# Side-chain substitutions in a minibinder for an anti-sigma factor antagonist

The target is an anti-sigma factor antagonist from Pseudomonadota.

Target sequence: METKMSLEITVTPEAIDGKRISIKGSLDSNTAPELQRQIDAEITDTTRTTIMDFKELNFLSSAGLRVIFKTKKVMDKNGGKFLLVNLQPQIKKVFEIIKALDGMNVFKDQDEMDDYLTDMQNKVIDEG

Starting binder, 64 residues: PTEEEIDKEVMDALNNATEEELEYYSNSETFIAAIADFIQRGKAEGLTEKQKERIRKILKKVLQ

Predicted starting complex, target first:
Amino acid sequence: METKMSLEITVTPEAIDGKRISIKGSLDSNTAPELQRQIDAEITDTTRTTIMDFKELNFLSSAGLRVIFKTKKVMDKNGGKFLLVNLQPQIKKVFEIIKALDGMNVFKDQDEMDDYLTDMQNKVIDEG
Amino acid sequence: PTEEEIDKEVMDALNNATEEELEYYSNSETFIAAIADFIQRGKAEGLTEKQKERIRKILKKVLQ
């Protein structure tokens, strides 16, 4: 087995017009370009919701931060939602210190995000 | 350099860097990576708001 760090990216549909990007391993200068390519291929101007799932992300470099914030800007331009979920404590600390969580929808875990999404669904159901 | 030597260099910058040095560090991918690693290793507990502001100055171009 090679000793270099690896990254696994899985993009799956999430609700109508949404994408979930699950990231496993290390997001560094060697691996960040692959994440950028996957996002460029999967996230379009019709994508309404992008969820980045960090449950198995163990390391986040400055290159990875750049990809994440570029994606946020794309979603803001599209008028869509950009959600971050399952940040490990060490990664969440980076976001907290740089005050990057202002204006983001950040959730501790899937249950917290599901509660948020259920509130949005209840508004839709109530309208009919 | 050892992890302890890198951590001391990070802390010295957070305590003592001039505005010119902060700008220099903001262009150093090696130093930016060291700060991200420092935080993720739990070394940022107990930093003052002034020290955190210096982190933000060094990292500002990453977020733009």
């Amino acid at each position: 087995m090679e000793t270099k760090m690896s990254l696994e990216i899985t993009v799956t549909p999430e609700a109508i017009d949404g994408k979930r990007i699950s990231i496993k391993g290390s997001l560094d200068s060697n691996t960040a370009p692959e994440l950028q390519r996957q996002i460029d291929a999967e996230i379009t101007d019709t994508t309404r919701t992008t969820i980045m799932d960090f449950k198995e992300l163990n390391f986040l470099s400055s290159a990875g931060l750049r990809v994440i914030f570029k994606t946020k800007k794309v979603m803001d331009k599209n008028g869509g939602k950009f959600l971050l979920v399952n940040l490990q404590p060490q990664i969440k600390k980076v976001f907290e210190i740089i005050k990057a969580l202002d204006g983001m929808n950040v959730f501790k875990d899937q249950d917290e995000m599901d509660d948020y999404l259920t509130d949005m669904q209840n508004k839709v159901i109530d309208e009919g | 350099p050892t992890e302890e030597e890198i951590d001391k260099e990070v802390m010295d910058a957070l305590n003592n860097a001039t505005e010119e040095e902060l700008e220099y560090y903001s262009n150093s991918e090696t130093f930016i990576a060291a700060i991200a690693d420092f935080i993720q290793r739990g070394k940022a507990e107990g930093l003052t708001e002034k020290q955190k502001e210096r982190i933000r100055k060094i990292l500002k171009k990453v977020l733009q």

The site on the target includes a loop running from N58 to S62, a helix bearing L65, R66, F69 and K73, and a helical stretch from Q90 to I98, followed by K99. The binder faces it mainly with helices 3 and 4.

All structures and outcomes here are computed, and none is measured in an experiment. Each variant is built from and compared with the running best, initially the starting design.

## Polar positions in and around helix 3

The first variant, E45→I, replaces a binder loop glutamate that forms a salt bridge with target K93. Computed binding goes down sharply. The complex cannot be modelled reliably, so its contacts are unknown, but the likely cost is that isoleucine has no charge to pair with lysine.

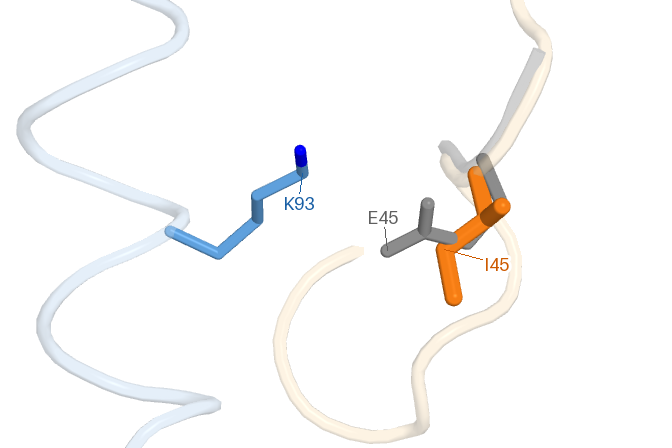
E45→I beside target K93, with the old side chain gray, the new one orange and the target residue blue. In every panel, a dashed line is a polar contact in that particular model; the description keeps to bonds found in a majority of the models.

E29→Q and R56→Y come together. Binder E29 hydrogen-bonds to target S62 and forms a salt bridge with R66, while binder R56 hydrogen-bonds to the target's I97 backbone and lies against I98 and K99. The modelled interface deteriorates greatly, leaving no dependable placement. Neutralizing the glutamate or exchanging flexible arginine for a ring could each be responsible.

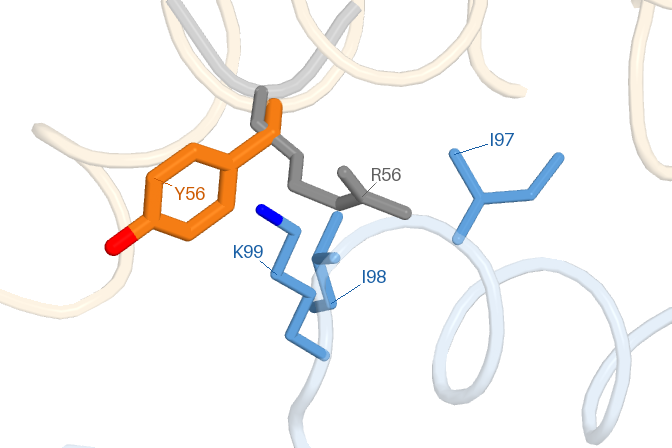
R56→Y with target I97, I98 and K99.

N27→D alters a residue in binder helix 2 that has no consistent target contact. The substitution is predicted to diminish binding. The binder's position becomes uncertain, and the contacts do not explain why.

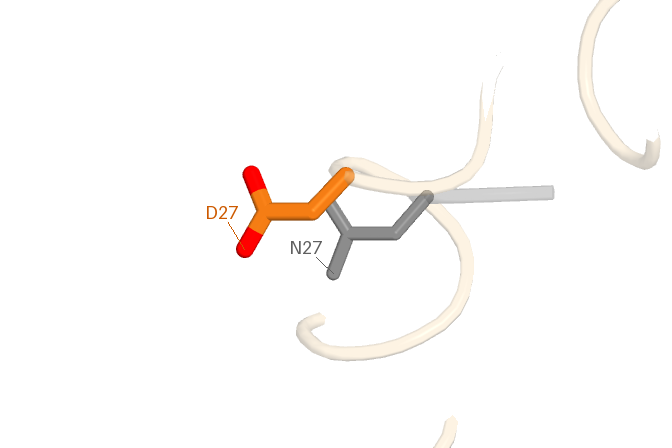
N27→D, with no target residue near enough to draw.

E29→I and E45→Y replace the binder's partners for target R66 and K93. The modelled interaction gets much weaker. No trustworthy arrangement emerges, plausibly because neither new side chain can form a salt bridge.

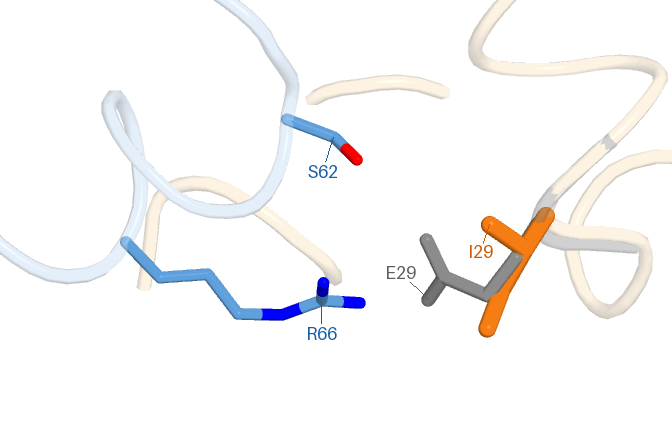
E29→I overlaid on the earlier pose, with target S62 and R66.

E29→W changes the partner of target S62 and R66 again, now alongside Q40→L. Binder Q40 rests against target F59, Q90 and V94 and hydrogen-bonds to the L60 backbone. Computed binding falls steeply, and the docking is unresolved. Leucine's side chain cannot hydrogen-bond, and tryptophan brings bulk without charge; either may contribute.

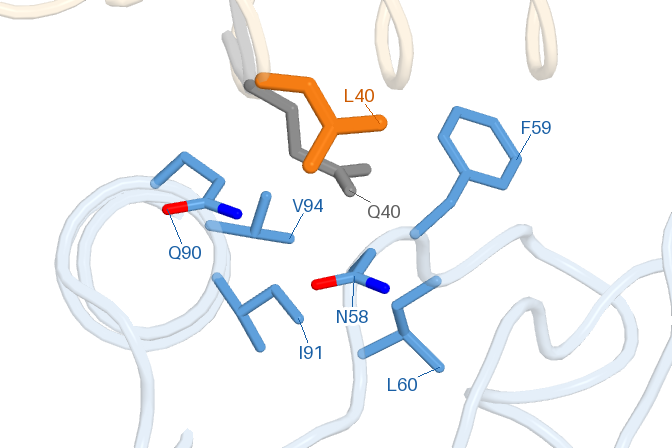
Q40→L overlaid on the earlier pose, near target F59, L60, Q90 and V94.

## Helix 4 and the hydrophobic patch

I55→K and K61→E alter binder residues that respectively lean on target I97 and graze R66. Together they are predicted to diminish binding greatly. The new contacts cannot be assigned. Pressing a charge against nonpolar I97 is probably costly, although the charge reversal at binder position 61 may also matter.

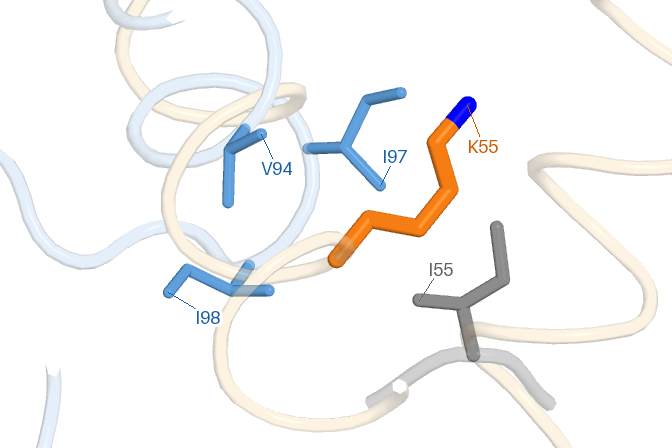
I55→K overlaid on the earlier pose, with target V94, I97 and I98.

L63→K replaces a binder leucine nestled against target F69 and I98. The modelled interface deteriorates severely and has no well-defined geometry. These nonpolar neighbours presumably cannot compensate lysine for the water it would shed on burial.

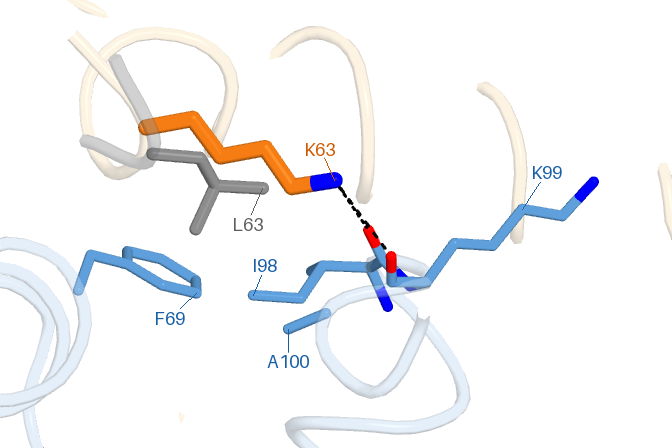
L63→K with target F69, I98, K99 and A100.

## Helix 3 and the flanking contacts

E29→D shortens the binder acid that reaches target S62 and R66, and Q64→S changes the terminal residue, whose backbone hydrogen-bonds to target K73. Computed binding goes far down, with no reliable bound structure. Since aspartate keeps the charge and serine keeps the backbone, lost reach at position 29 is a plausible cause, though it is not tested alone.

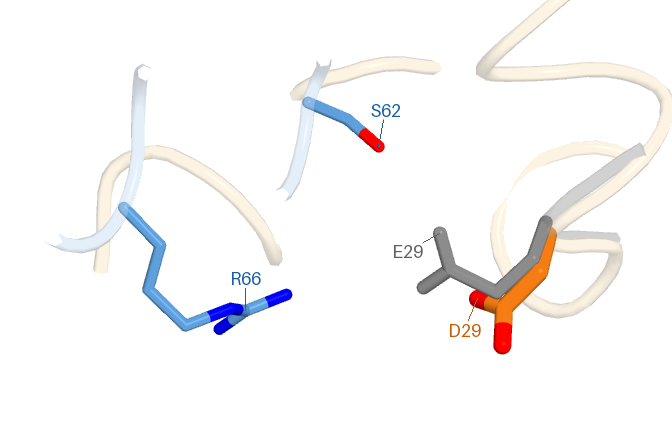
E29→D with target S62 and R66.

In the next variant, I32→V trims a binder residue that brushes target S62, and E45→V replaces the partner of target K93. The modelled interaction becomes far weaker, and the binder's placement is unclear. Loss of the salt bridge would fit the result for E45→I.

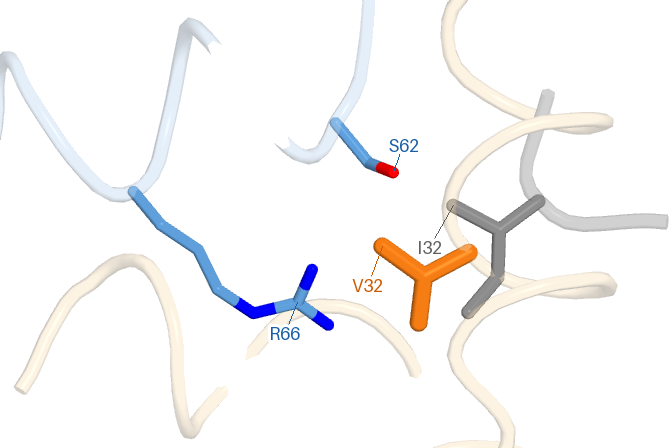
I32→V with target S62 and R66.

I39→Y and Q40→F put aromatic rings side by side. Binder I39 contacts target K93, V94 and I97, next to Q40 with its bond to the target's L60 backbone. A large loss of binding is predicted. Without a dependable structure, crowding and the missing hydrogen bond both remain possible explanations.

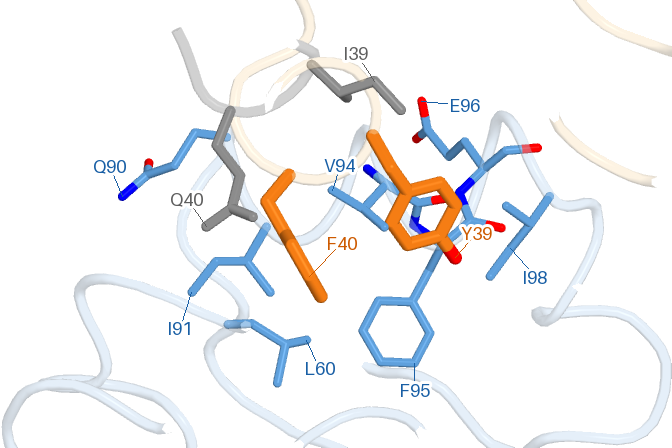
Q40→F and I39→Y overlaid on the earlier pose, near target L60, Q90, I91 and V94.

E45→M and R56→Q remove the binder's charges beside target K93 and the I97–K99 segment, respectively. The modelled interface deteriorates, and its arrangement is uncertain. Glutamine can still donate a hydrogen bond, but methionine cannot form a salt bridge, which may account for some of the loss.

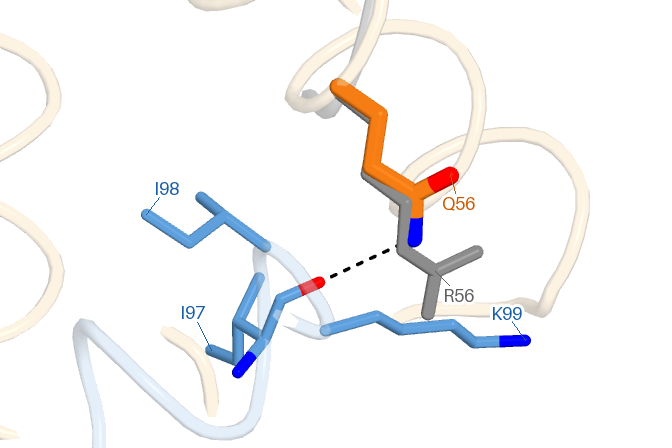
R56→Q with target I97, I98 and K99.

Q40→D and E45→Q introduce an acid near the target's L60 backbone and neutralize the one facing K93. Computed binding drops a long way. No clear complex is predicted; aspartate may be ill suited to glutamine's backbone bond, and the charge pairing with K93 is unavailable. The starting design remains the running best.

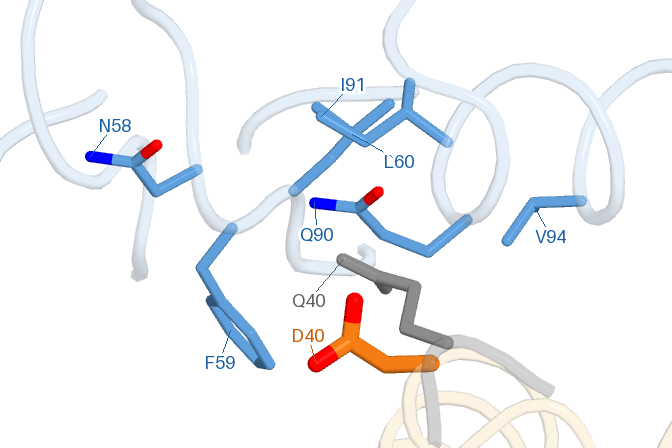
Q40→D overlaid on the earlier pose, near target F59, L60, Q90 and V94.

## Around target I98 and S62

L63→M places a flexible, nonpolar side chain where the binder's leucine meets target F69 and I98. The modelled interface improves, making this variant the running best. Methionine keeps those neighbours, while binder D37 gains contact with target F59 and binder L59 with target I98. Unlike lysine, methionine preserves the hydrophobic character here, and its flexibility may let the helices settle more closely.

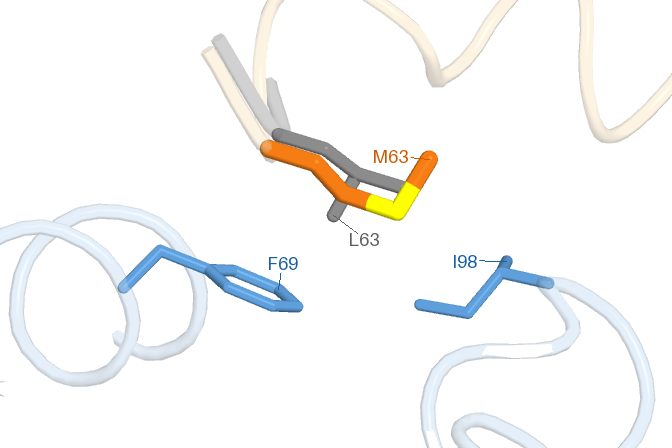
L63→M with target F69 and I98.

A33→D enlarges a binder residue that only skims target S62, and E45→D shortens the partner of target K93. The pair is predicted to boost binding greatly, and both substitutions are carried forward. Binder D33 hydrogen-bonds to the backbone and side chain of target S62, while D45 retains the salt bridge. The new bonds are an attractive explanation, since a carboxylate can accept from both an amide and a hydroxyl, but neither substitution is tested separately.

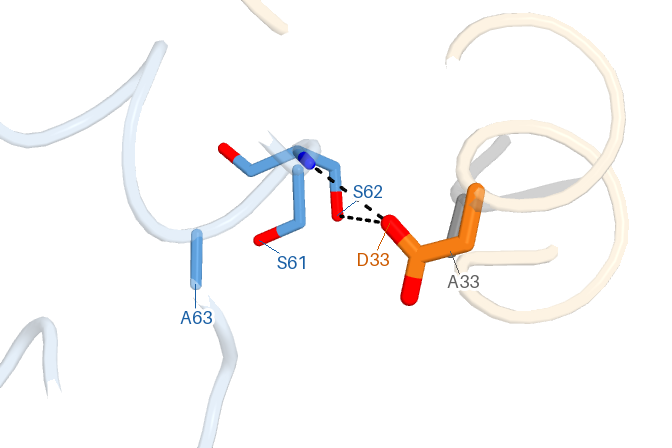
A33→D with target S61, S62 and A63.

R56→S and V62→T both lie in binder helix 4, where R56 runs along target I97, I98 and K99, and V62 sits against target L65 and R66. The modelled interaction gets much weaker. Serine keeps only the I97 backbone bond, and threonine makes just a glancing contact with R66. Binder K60 now reaches target I98, but apparently cannot make up for the lost packing.

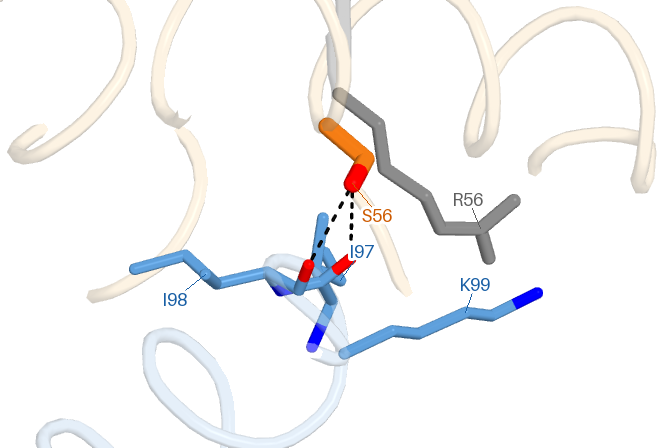
R56→S with target I97, I98 and K99.

I39→M and R56→M put methionines where the binder meets target K93, V94 and I97, and the I97–K99 segment, respectively. Computed binding goes down. M39 keeps V94 and I97 but loses K93; M56 keeps I98 and K99 but lacks the backbone bond. Binder L59 also parts from target I98. These losses seem to outweigh any relief from removing a positive charge near K99.

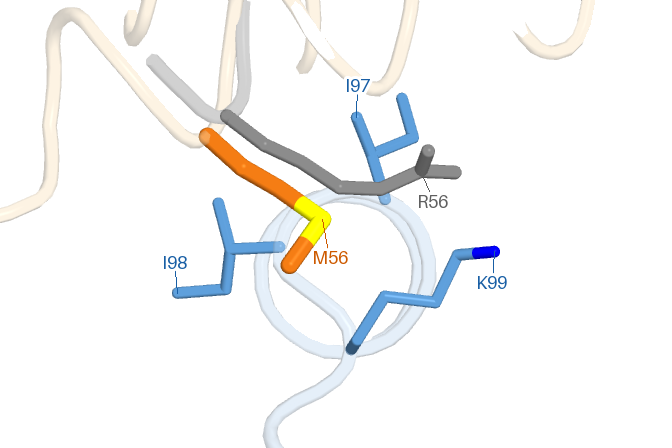
R56→M with target I97, I98 and K99.

A36→L enlarges a binder residue in faint contact with target L60 and V94, while L59→V shrinks one resting on target I98. The modelled interaction gets stronger, and both substitutions join the running best. L36 fits against target S61, S62 and L65, and V59 still reaches I98. Binder V62 gains contact with target S62 as binder I32 loses it. Leucine probably fills space that alanine leaves open, though valine may share the credit.

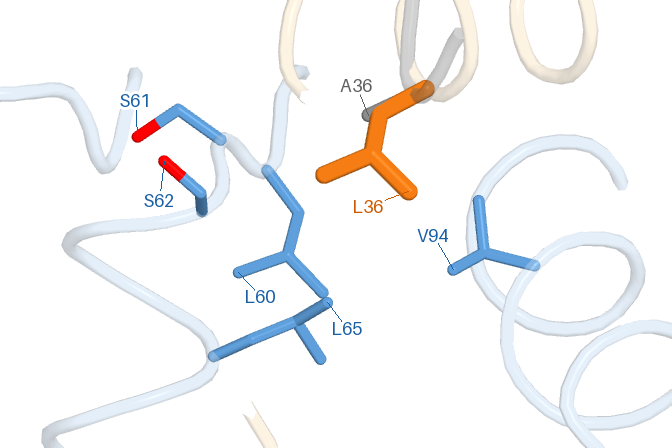
A36→L with target L60, S61, S62, L65 and V94.

M63→V shortens the binder side chain spanning target F69 and I98. Computed binding is essentially unchanged, and the running best keeps methionine. Valine reaches only F69. Set beside the lysine result, this suggests that nonpolar character matters more here than direct contact with I98.

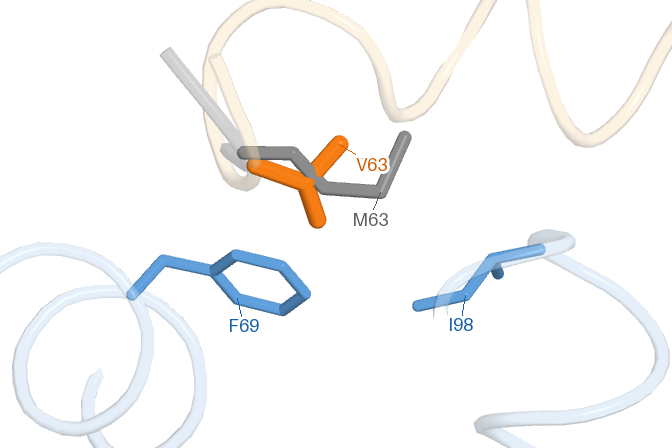
M63→V with target F69 and I98.

## Between target L60 and V94

Q40→Y replaces the binder glutamine lying among target F59, L60, Q90 and V94 and bonded to the L60 backbone. The substitution is predicted to diminish binding. Tyrosine keeps these contacts and adds target I91, while binder I32 and M63 gain target S62 and A100, respectively. However, binder D37, I39 and K52 lose their respective contacts with target F59, K93 and I97. The ring may fit locally at the price of shifting the rest of the interface.

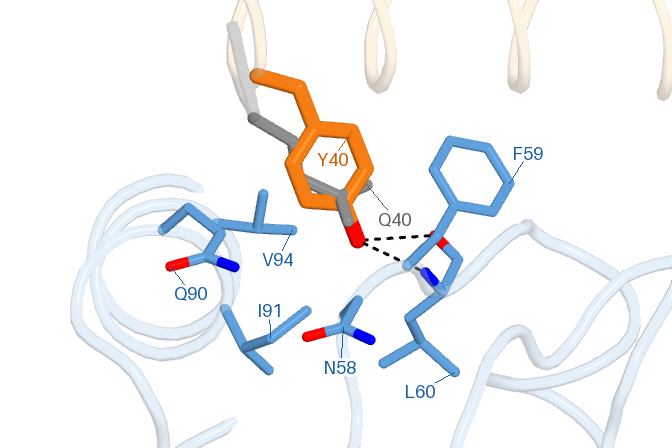
Q40→Y near target F59, L60, Q90, I91 and V94.

## The whole interface

The overall best design carries A33→D, A36→L, E45→D, L59→V and L63→M. Its interface is modelled with confidence, and its predicted binding is far stronger than that of the start.

Final sequence: PTEEEIDKEVMDALNNATEEELEYYSNSETFIDAILDFIQRGKADGLTEKQKERIRKIVKKVMQ

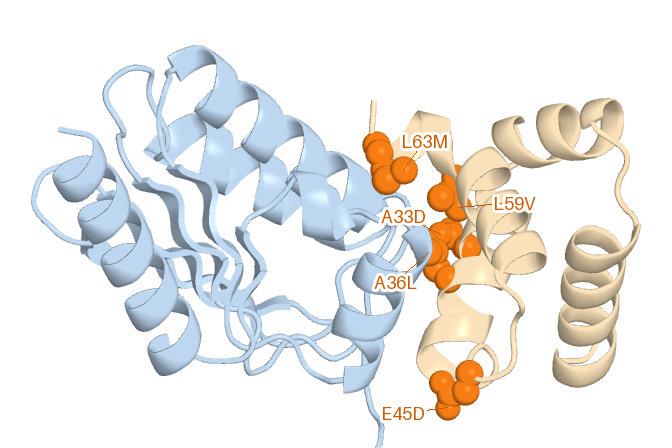
The final complex, with the target pale blue, the binder pale orange and side chains that differ from the start as orange spheres.

The predictions favor a binder that combines nonpolar packing with well-placed acids. Glutamate at binder position 29 serves target S62 and R66, aspartate at 33 bonds to S62, and either acid at 45 pairs with K93. Nonpolar side chains suit position 36 against target L65, positions 39 and 55 against I97, position 59 against I98, position 62 against L65, and position 63 against F69. Binder Q40 and R56 each combine packing with a hydrogen bond to the target backbone, and every variant that replaces them fares worse.

The predictions argue against neutralizing positions 29 or 45, placing lysine on the hydrophobic patch, putting aromatic rings at position 40, or introducing aspartate at 27. Many of these preferences rest on paired substitutions, so they are firmest at positions 27, 40, 45 and 63, where single changes are tested.